# Reading a nanobody interface on an L7Ae-like ribosomal protein

The surface covered here is a patch of helix, neighboring strands and the loops between them, where greasy side chains sit among charged ones. It belongs to the 50S ribosomal protein L7ae-like protein from Clostridia, a member of a family known for binding RNA. The binder is a nanobody, a single antibody domain that grips mainly through three loops. Structures and outcomes alike are a prediction model's reasonable guesses; nothing here has been measured.

Target sequence: MLFYNSLQRRVLMKLEELAKVQITVGTKSLMRRLNADEVQEVFLADDADLYLKQKVTTLCDERNVPVNKVRSMQELGQACGVKVDTAAVGVLK

Starting nanobody: QVQLVESGGGLVQTGGSLRLSCAASGRTFSDYDMGWFRQAPGKEREFVSSIWWDAGITFYANSVKGRFTISRDNAKNTVYLQMNSLKAEDTAVYYCAAGDAYTLFWRLPEQYAYWGQGTQVTVSS

The two are predicted to dock like this:
């Protein structure tokens, strides 16, 4: 895993930038894409179900994919331009 | 602005147990992810375990999985590290750390803004 140097500064996207990149929305599709090594960064809502958060964070840890925590599913959904609460989003490679 | 004080270190025989505590001062302890790191003489500080503000999200270094358990009590502003089946290789100064960043590589010490002074753990045969 790369450390915090110059690469760490460029790995962390701002939430408002999600509308400008290729993403996968929703836990099922995210888990599939993570297993396929297609995800570079995950956004995860803090108020999502605990079991869901455990599953996503475990896989991200195994795959060395950074996780951005977002305060709420509502905030994450709005950033993705969807009209529903969203627990997890993957930024695609 | 968090101050962290570790306690519970000491001398213990191989196979023994210790419980480390890290008392945090500050109004927003529940907003912090917490971690334990350790440093043996002549080695770099290494990740041991972390627990997010949500106590159900925990991580462990492979070398301690199954032997160490991290937990937190937000009412007491305290994080714990229960260390069982101790080995000589566990000898180190153990540091408590707190991070308030929303984006983490939770295994990296650079992600943690606040650090305790450390508590010595020595495992002898």
């Amino acid at each position: 895993m790369l450390f915090y140097n110059s690469l760490q500064r460029r790995v962390l996207m701002k939430l408002e930038e999600l509308a400008k990149v290729q993403i996968t929305v929703g836990t099922k599709s995210l888990m599939r894409r993570l297993n396929a090594d297609e995800v570079q960064e995950v956004f995860l809502a803090d108020d999502a179900d605990l079991y869901l958060k455990q599953k996503v964070t475990t896989l991200c840890d195994e795959r060395n994919v950074p996780v951005n925590k977002v305060r709420s599913m509502q905030e994450l959904g709005q950033a993705c331009g969807v009209k529903v609460d969203t627990a997890a989003v993957g930024v695609l490679k | 602005q968090v101050q962290l004080v570790e306690s519970g270190g000491g001398l213990v025989q191989t196979g023994g147990s210790l419980r480390l505590s890290c008392a945090a001062s500050g109004r927003t302890f529940s907003d912090y992810d917490m971690g334990w790191f350790r440093q043996a003489p002549g080695k770099e500080r290494e990740f041991v375990s972390s627990i997010w503000w949500d106590a159900g999200i925990t991580f462990y270094a492979n070398s301690v999985k199954g032997r160490f358990t991290i937990s937190r009590d937000n009412a007491k502003n305290t994080v714990y590290l229960q260390m069982n089946s101790l080995k000589a290789e566990d000898t180190a100064v153990y540091y408590c750390a707190a991070g308030d960043a929303y984006t983490l590589f939770w295994r990296l010490p650079e992600q943690y803004a606040y650090w305790g002074q450390g508590t010595q753990v020595t495992v002898s045969s």

Residues are numbered sequentially along each chain as shown, not by an antibody scheme.

On the target, the helix offers Leu50, Lys53, Gln54, Thr57 and Asp61, and the strands offer Leu44 and Val67 to Val70. In the starting model, the nanobody's second loop lies on the helix through Ile57 and Phe59, with Trp52 reaching across to the strand. Its third loop covers the strand and nearby loops. Charge pairs join binder Asp33 to target Lys69, binder Asp54 to target Lys53, and binder Arg107 to target Asp61.

Each mutant below carries two substitutions and is compared with the working design, the best so far.

## Thr103 to Val and Gln111 to Gly

Can two polar side chains in the third loop be trimmed? Thr103 rests on target Asn68, while Gln111 only grazes target Gln8. The pair is predicted to be highly damaging, so the starting design remains the working design. The model no longer places the mutant with confidence, leaving no new contacts to read. Valine is close to threonine in size but lacks its hydroxyl, which may matter beside polar Asn68.

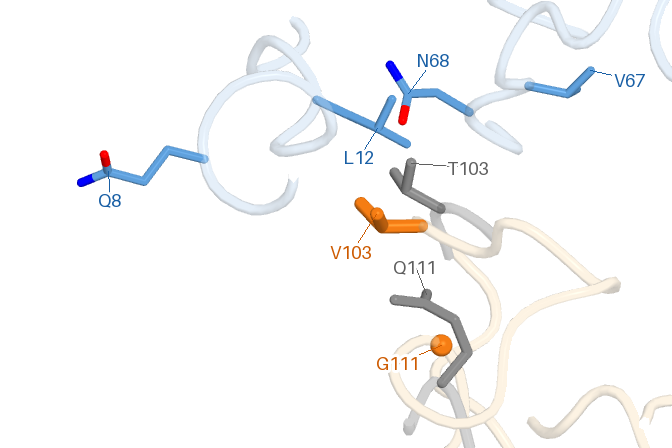
Binder Thr103 to Val and Gln111 to Gly, with old side chains in gray, new ones in orange, and target Gln8, Leu12, Val67 and Asn68 in blue. The close-ups each come from a single predicted structure, whose polar contacts are dashed; the text counts only contacts that most of the models share.

## Phe59 to Leu and Trp106 to Ile

Will smaller greasy residues do the work of aromatic ones? Phe59 lies against Thr57 and Asp61 of the target helix, and Trp106 covers Asp61 and Val67. Predicted binding is far weaker, and the working design is unchanged. The binding pose becomes uncertain. Both replacements stay hydrophobic but lose the flat aromatic ring, so lost contact area is a plausible cause.

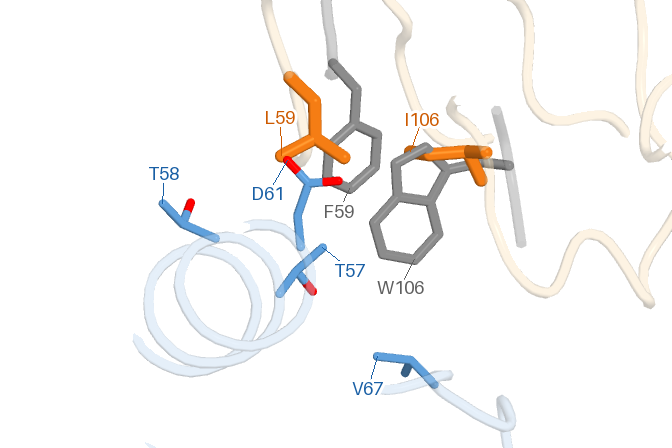
Binder Phe59 to Leu and Trp106 to Ile near target Thr57, Thr58, Asp61 and Val67.

## Ile57 to Val and Thr103 to Trp

What if one side chain shrinks slightly and another grows a great deal? Ile57 nestles among target Leu50, Lys53, Gln54 and Thr57; Thr103 touches Asn68. The calculation strongly disfavors this mutant, and neither substitution is kept. No reliable placement survives to show where the new side chains go. Tryptophan's bulk may not fit where threonine did, though the shorter valine could contribute too.

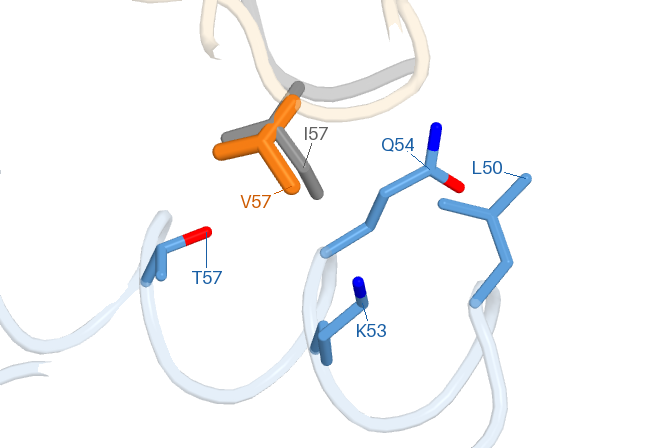
Binder Ile57 to Val beside target Leu50, Lys53, Gln54 and Thr57.

## Trp53 to Thr and Phe105 to Tyr

Does the second loop need its second tryptophan, and can Phe105 take on a hydroxyl? Trp53 packs against target Asp46 and hydrogen-bonds to it, while Phe105 covers Val11 and Pro66. Together the substitutions are favored by the calculation, and both enter the working design. Thr53 now only brushes Lys69, and Tyr105 keeps Pro66 but not Val11. Meanwhile, the unchanged Trp52 gains contact with target Leu44. Removing a bulky neighbor may have let Trp52 settle closer, but the pair cannot be separated.

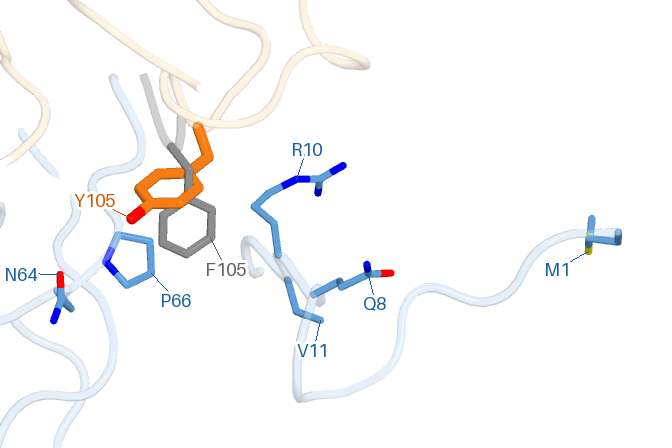
Binder Phe105 to Tyr near target Met1, Gln8, Arg10, Val11, Asn64 and Pro66.

## Asp54 to Ile and Tyr102 to Gln

Can a charge and an aromatic ring both go? Asp54 forms a salt bridge with target Lys53. Tyr102 hydrogen-bonds to Asp46 and also packs on Lys69 and Arg71. Losing both is predicted to be severely damaging, and the working design stands. The mutant has no dependable pose. Isoleucine cannot pair with a lysine's charge, which probably accounts for part of the loss.

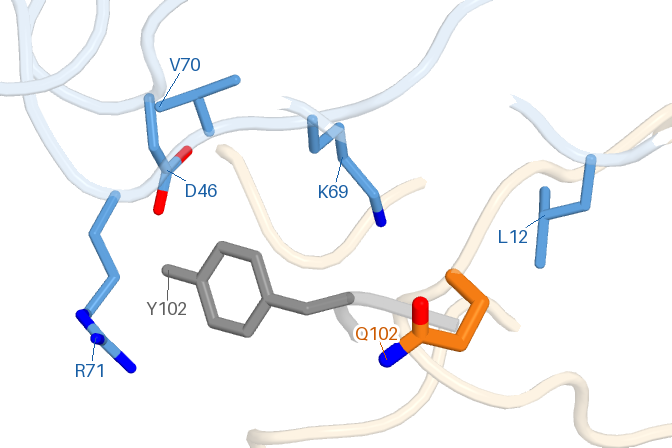
Binder Tyr102 to Gln near target Leu12, Asp46, Lys69, Val70 and Arg71.

## Ile57 to Val and Trp106 to Leu

How does the shorter valine at 57 fare alongside a leucine at 106? Ile57 touches Leu50, Lys53, Gln54 and Thr57 on the target helix, and Trp106 covers Asp61 and Val67. Predicted binding is weaker, though not drastically so, and the substitutions are dropped. This time the pose holds: Val57 keeps only Lys53 and Thr57, while Leu106 finds no lasting partner on the target. Both new side chains are smaller, which fits the thinner contact.

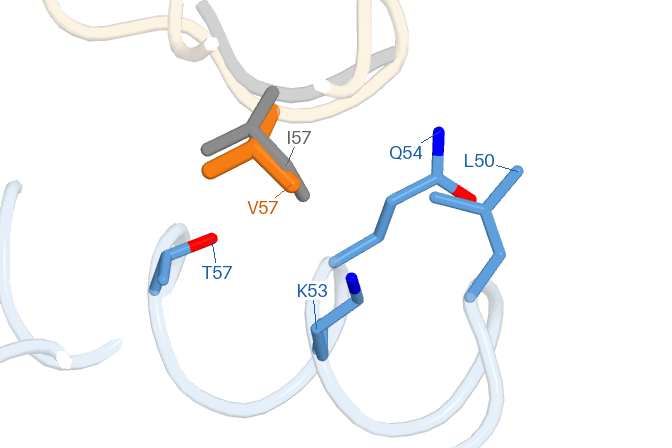
Binder Ile57 to Val against target Leu50, Lys53, Gln54 and Thr57.

## Phe59 to Tyr and Arg107 to Pro

Is an extra hydroxyl at 59 acceptable when 107 also becomes proline? Phe59 packs on target Thr57 and Asp61, and Arg107 pairs its charge with that same Asp61. The mutant is strongly disfavored by the calculation, so the working design does not move. Its position on the target can no longer be trusted. Proline removes the positive charge facing Asp61, a likely cost, whereas the effect of Tyr59 alone stays unknown.

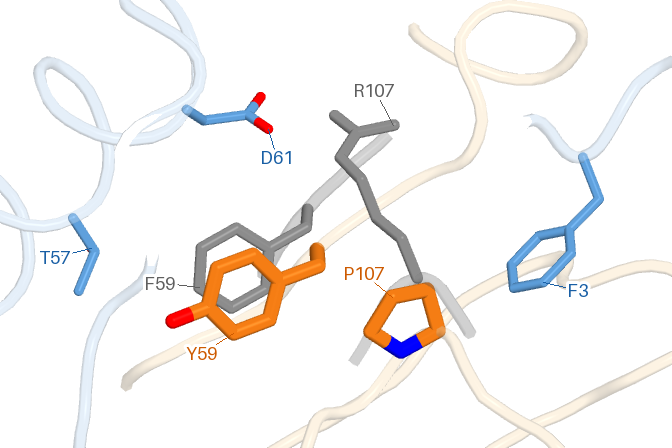
Binder Phe59 to Tyr and Arg107 to Pro near target Phe3, Thr57 and Asp61.

## Phe59 to Gln and Tyr102 to Phe

What happens if a ring is swapped for a polar chain at 59, and a hydroxyl is removed at 102? Phe59 sits on Thr57 and Asp61; Tyr102 hydrogen-bonds to Asp46 and leans on Lys69 and Arg71. Predicted binding is weaker, and neither substitution is carried forward. Gln59 retains Asp61 but not Thr57, and Phe102 retains only Lys69. Without its hydroxyl, phenylalanine cannot make the bond to Asp46, one probable part of the loss.

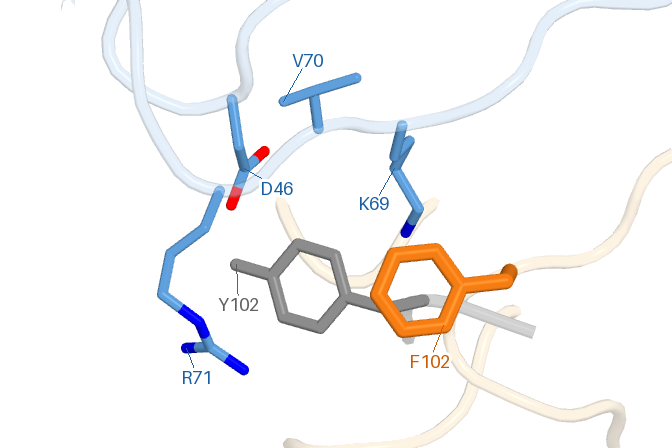
Binder Tyr102 to Phe near target Asp46, Lys69, Val70 and Arg71.

## Phe59 to Ile and Arg107 to Ile

Could two isoleucines make this corner work by greasiness alone? Phe59 packs on target Thr57 and Asp61, and Arg107 forms a salt bridge with Asp61. The exchange is predicted to be very damaging, and the working design is retained. The model loses its confident placement. Isoleucine at 107 leaves Asp61 without its charged partner, a reasonable explanation for at least some of the damage.

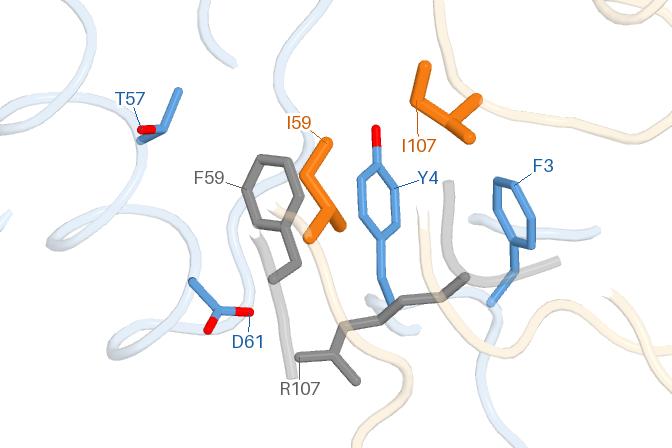
Binder Phe59 to Ile and Arg107 to Ile near target Phe3, Tyr4, Thr57 and Asp61.

## Phe59 to Ile and Tyr102 to His

Does isoleucine at 59 do better with histidine at 102? Phe59 covers Thr57 and Asp61, while Tyr102 bonds to Asp46 and packs on it, Lys69 and Arg71. Predicted binding is much weaker, so both original residues stay. Once more the complex lacks a trustworthy pose. Isoleucine has no aromatic ring to spread over the helix, but histidine's share of the loss cannot be judged.

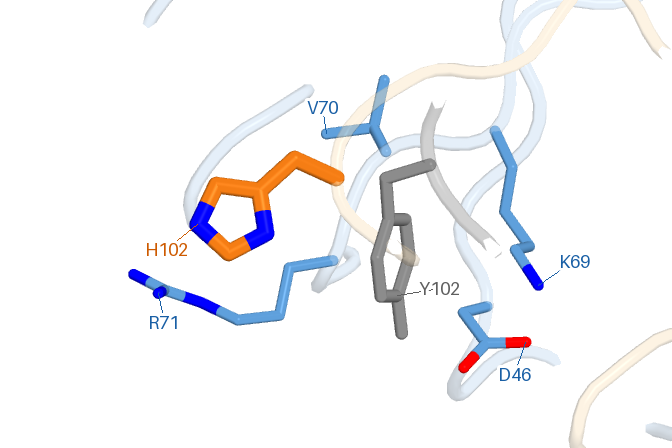
Binder Tyr102 to His near target Asp46, Lys69, Val70 and Arg71.

## Tyr102 to Arg and Tyr105 to Phe

What if 102 gains a long, charged side chain while 105 returns to its starting phenylalanine? Tyr102 hydrogen-bonds to target Asp46 and touches Lys69 and Arg71; Tyr105 rests on Pro66. The pair is predicted to be advantageous, and the working design now carries Arg102 and Phe105. The Arg102 side chain hydrogen-bonds to the backbone of Lys69, Phe105 touches Leu7 as well as Pro66, and nearby Leu104 gains Asn68. Trp52 gives up Leu44. Arginine's reach and polarity may help, though the credit is shared.

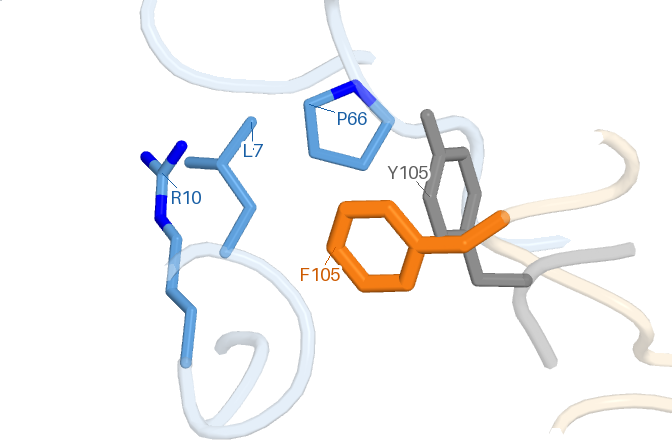
Binder Tyr105 to Phe near target Leu7, Arg10 and Pro66.

## Asp33 to Trp and Glu110 to Tyr

Can aromatic rings replace two acids? Asp33, in the first loop, forms a salt bridge with target Lys69, and Glu110 packs on Tyr4 in the starting model. The calculation strongly disfavors the swap, and the acids remain. No confident arrangement is left to inspect. Tryptophan cannot offer Lys69 a negative charge, so the lost pairing is a natural suspect.

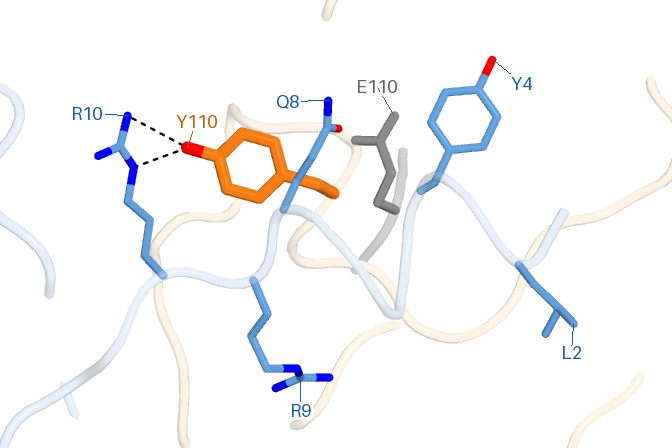
Binder Glu110 to Tyr near target Leu2, Tyr4, Gln8, Arg9 and Arg10.

## Trp52 to Phe and Ile57 to Thr

Can the second loop manage with a smaller ring and a more polar side chain? Trp52 spans target Thr57, Val67 and Lys69, while Ile57 packs on Leu50, Lys53, Gln54 and Thr57. Predicted binding is far weaker, and the working design keeps both residues. The mutant's pose is unreliable. Both replacements offer less greasy surface, which may be too little to hold helix and strand together.

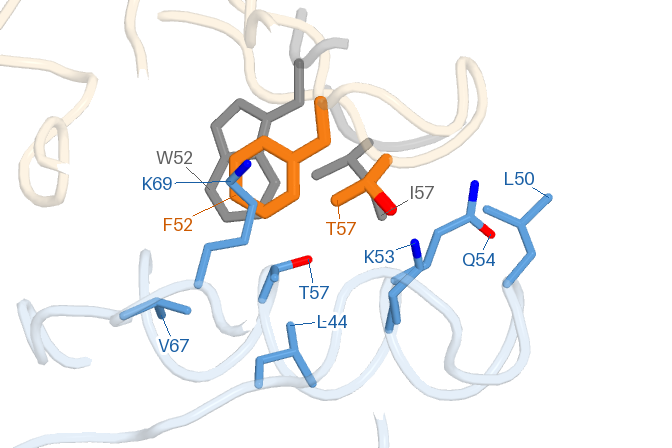
Binder Trp52 to Phe and Ile57 to Thr near target Leu44, Leu50, Lys53, Gln54, Thr57, Val67 and Lys69.

## Phe59 to Thr and Trp106 to Lys

Would a lysine facing Asp61 make up for a lost tryptophan? Trp106 now hydrogen-bonds to Asp61 as well as packing on it and Val67, and Phe59 packs on Thr57 and Asp61. The substitutions are predicted to be severely damaging and are not kept. Confidence in the placement disappears. Opposite charges alone apparently do not compensate for two missing aromatic rings.

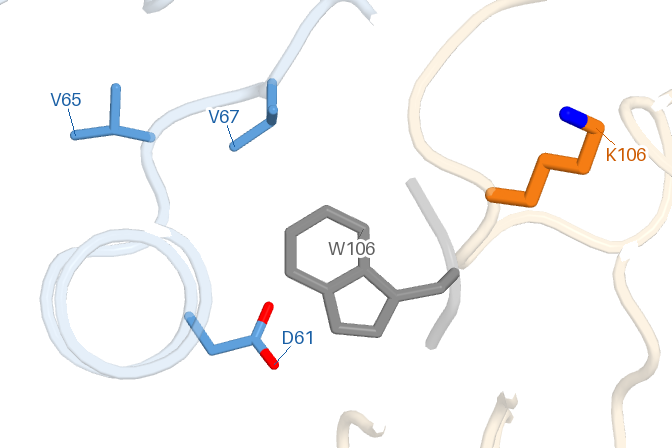
Binder Trp106 to Lys near target Asp61, Val65 and Val67.

## Ile57 to Trp and Arg102 to Pro

Is there room for a much larger side chain at 57, with proline at 102? Ile57 touches Leu50, Lys53, Gln54 and Thr57, and the Arg102 side chain hydrogen-bonds to the backbone of Lys69. This mutant is heavily disfavored by the calculation, leaving the working design intact. It has no settled pose. Proline lacks the side chain that made the bond to Lys69, while tryptophan's bulk may also be a problem.

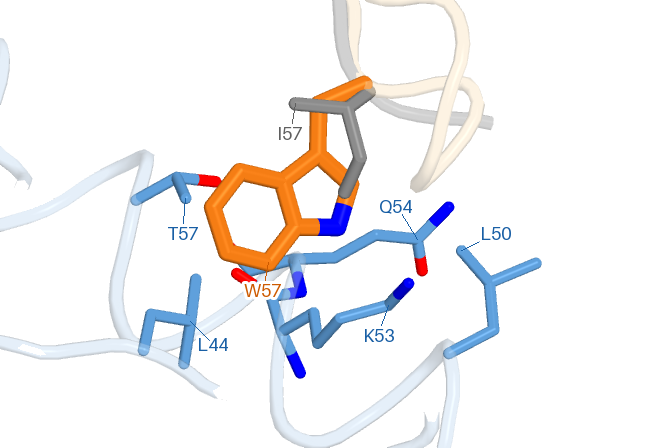
Binder Ile57 to Trp, laid onto the earlier design's pose, near target Leu44, Leu50, Lys53, Gln54 and Thr57.

## Ile57 to His and Ala101 to Pro

How does a polar ring at 57 fare beside a stiffer backbone at 101? Ile57 packs on the same four helix residues, and Ala101 uses its backbone to hydrogen-bond to Lys69. Predicted binding is drastically weaker, and both residues are left as they were. The model cannot settle on a binding position. Proline restricts the backbone just where the backbone makes a contact, a plausible source of trouble.

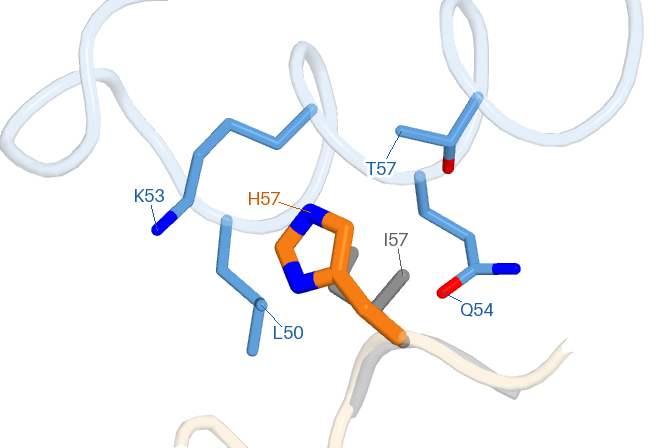
Binder Ile57 to His near target Leu50, Lys53, Gln54 and Thr57.

## Ile57 to Val and Gly99 to Leu

Can valine at 57 succeed when the other substitution lies away from the interface? Ile57 has its usual four helix contacts; Gly99 has no steady contact with the target. The mutant is predicted to be highly damaging, and the working design holds. Its pose is lost. The contacts do not explain so large a drop, though leucine's added bulk might disturb the third loop.

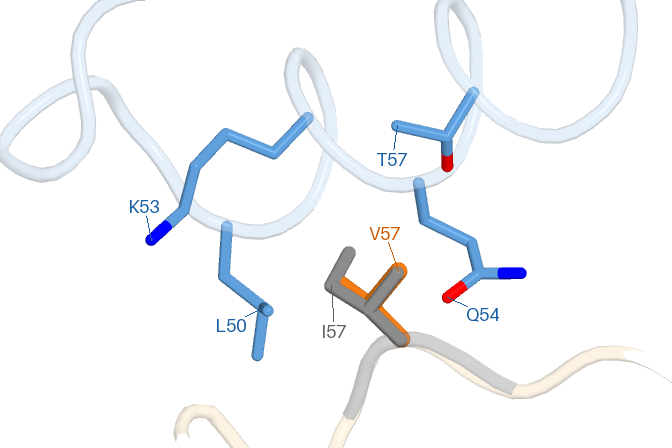
Binder Ile57 to Val near target Leu50, Lys53, Gln54 and Thr57.

## Leu104 to Lys and Leu108 to Gln

Can two leucines in the third loop become polar? Leu104 packs on target Leu12 and Asn68, while Leu108 has no steady contact in the working design. The pair is favored by the calculation, so Lys104 and Gln108 are adopted. Lys104 touches Leu12, Val67 and Asn68, and its backbone now bonds to the backbone of Val67. Gln108 still has no lasting partner. Lysine's long chain can pack while its charged end stays near water, a possible advantage.

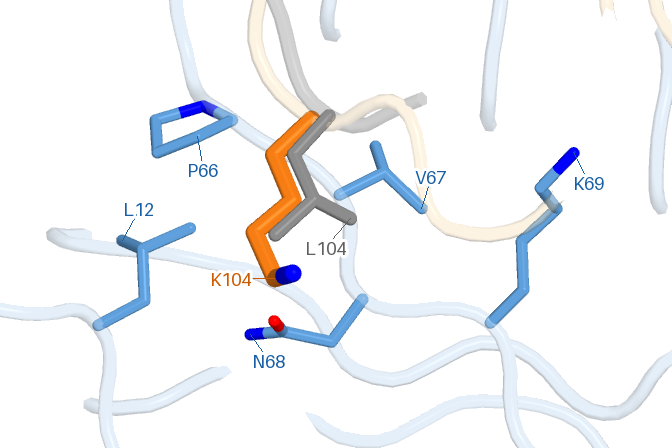
Binder Leu104 to Lys near target Leu12, Pro66, Val67, Asn68 and Lys69.

## The best design

The last working design is the best overall, with predicted binding far stronger than at the start. It differs by Trp53 to Thr, Tyr102 to Arg, Leu104 to Lys and Leu108 to Gln; position 105 is phenylalanine again. In its confident model, Arg102 also forms a salt bridge with target Asp46.

Final nanobody: QVQLVESGGGLVQTGGSLRLSCAASGRTFSDYDMGWFRQAPGKEREFVSSIWTDAGITFYANSVKGRFTISRDNAKNTVYLQMNSLKAEDTAVYYCAAGDARTKFWRQPEQYAYWGQGTQVTVSS

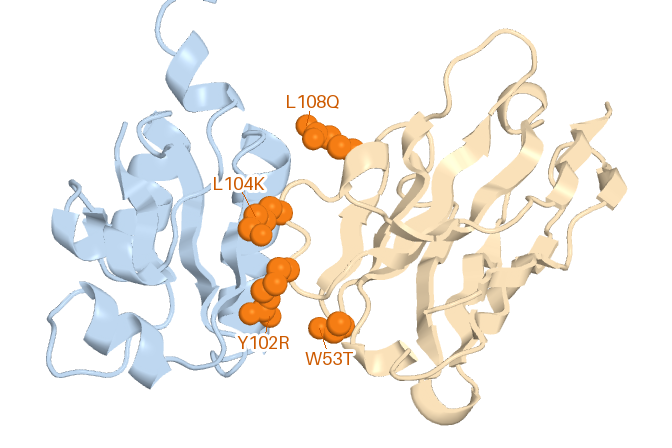
The whole final complex, with the target in pale blue, the nanobody in pale orange, and side chains changed from the start as orange spheres.

## What this target wants from a binder

The predictions favor a greasy, well-fitted second loop on the helix. Position 57 appears to want isoleucine: valine, threonine, histidine and tryptophan all appear only in weaker mutants. Position 59 appears to want phenylalanine, since leucine, isoleucine, tyrosine, glutamine and threonine fare no better. Tryptophan looks best at 106, where isoleucine, leucine and lysine all accompany losses, and probably at 52, where only phenylalanine was tried.

Charges should match their partners: acids at 33 and 54 for target Lys69 and Lys53, and arginine at 107 for Asp61. At 102, arginine appears in a stronger mutant, while glutamine, phenylalanine, histidine and proline appear in weaker ones. Lysine at 104 seems welcome, and 105 accepts either phenylalanine or tyrosine.

The predictions advise against trimming the aromatic residues at 59 and 106, removing paired charges, or placing proline at 101, 102 or 107. Threonine at 103 is also best left alone, as valine and tryptophan both coincide with large losses. Every mutant combined two substitutions, so these are patterns to test one at a time, not settled rules.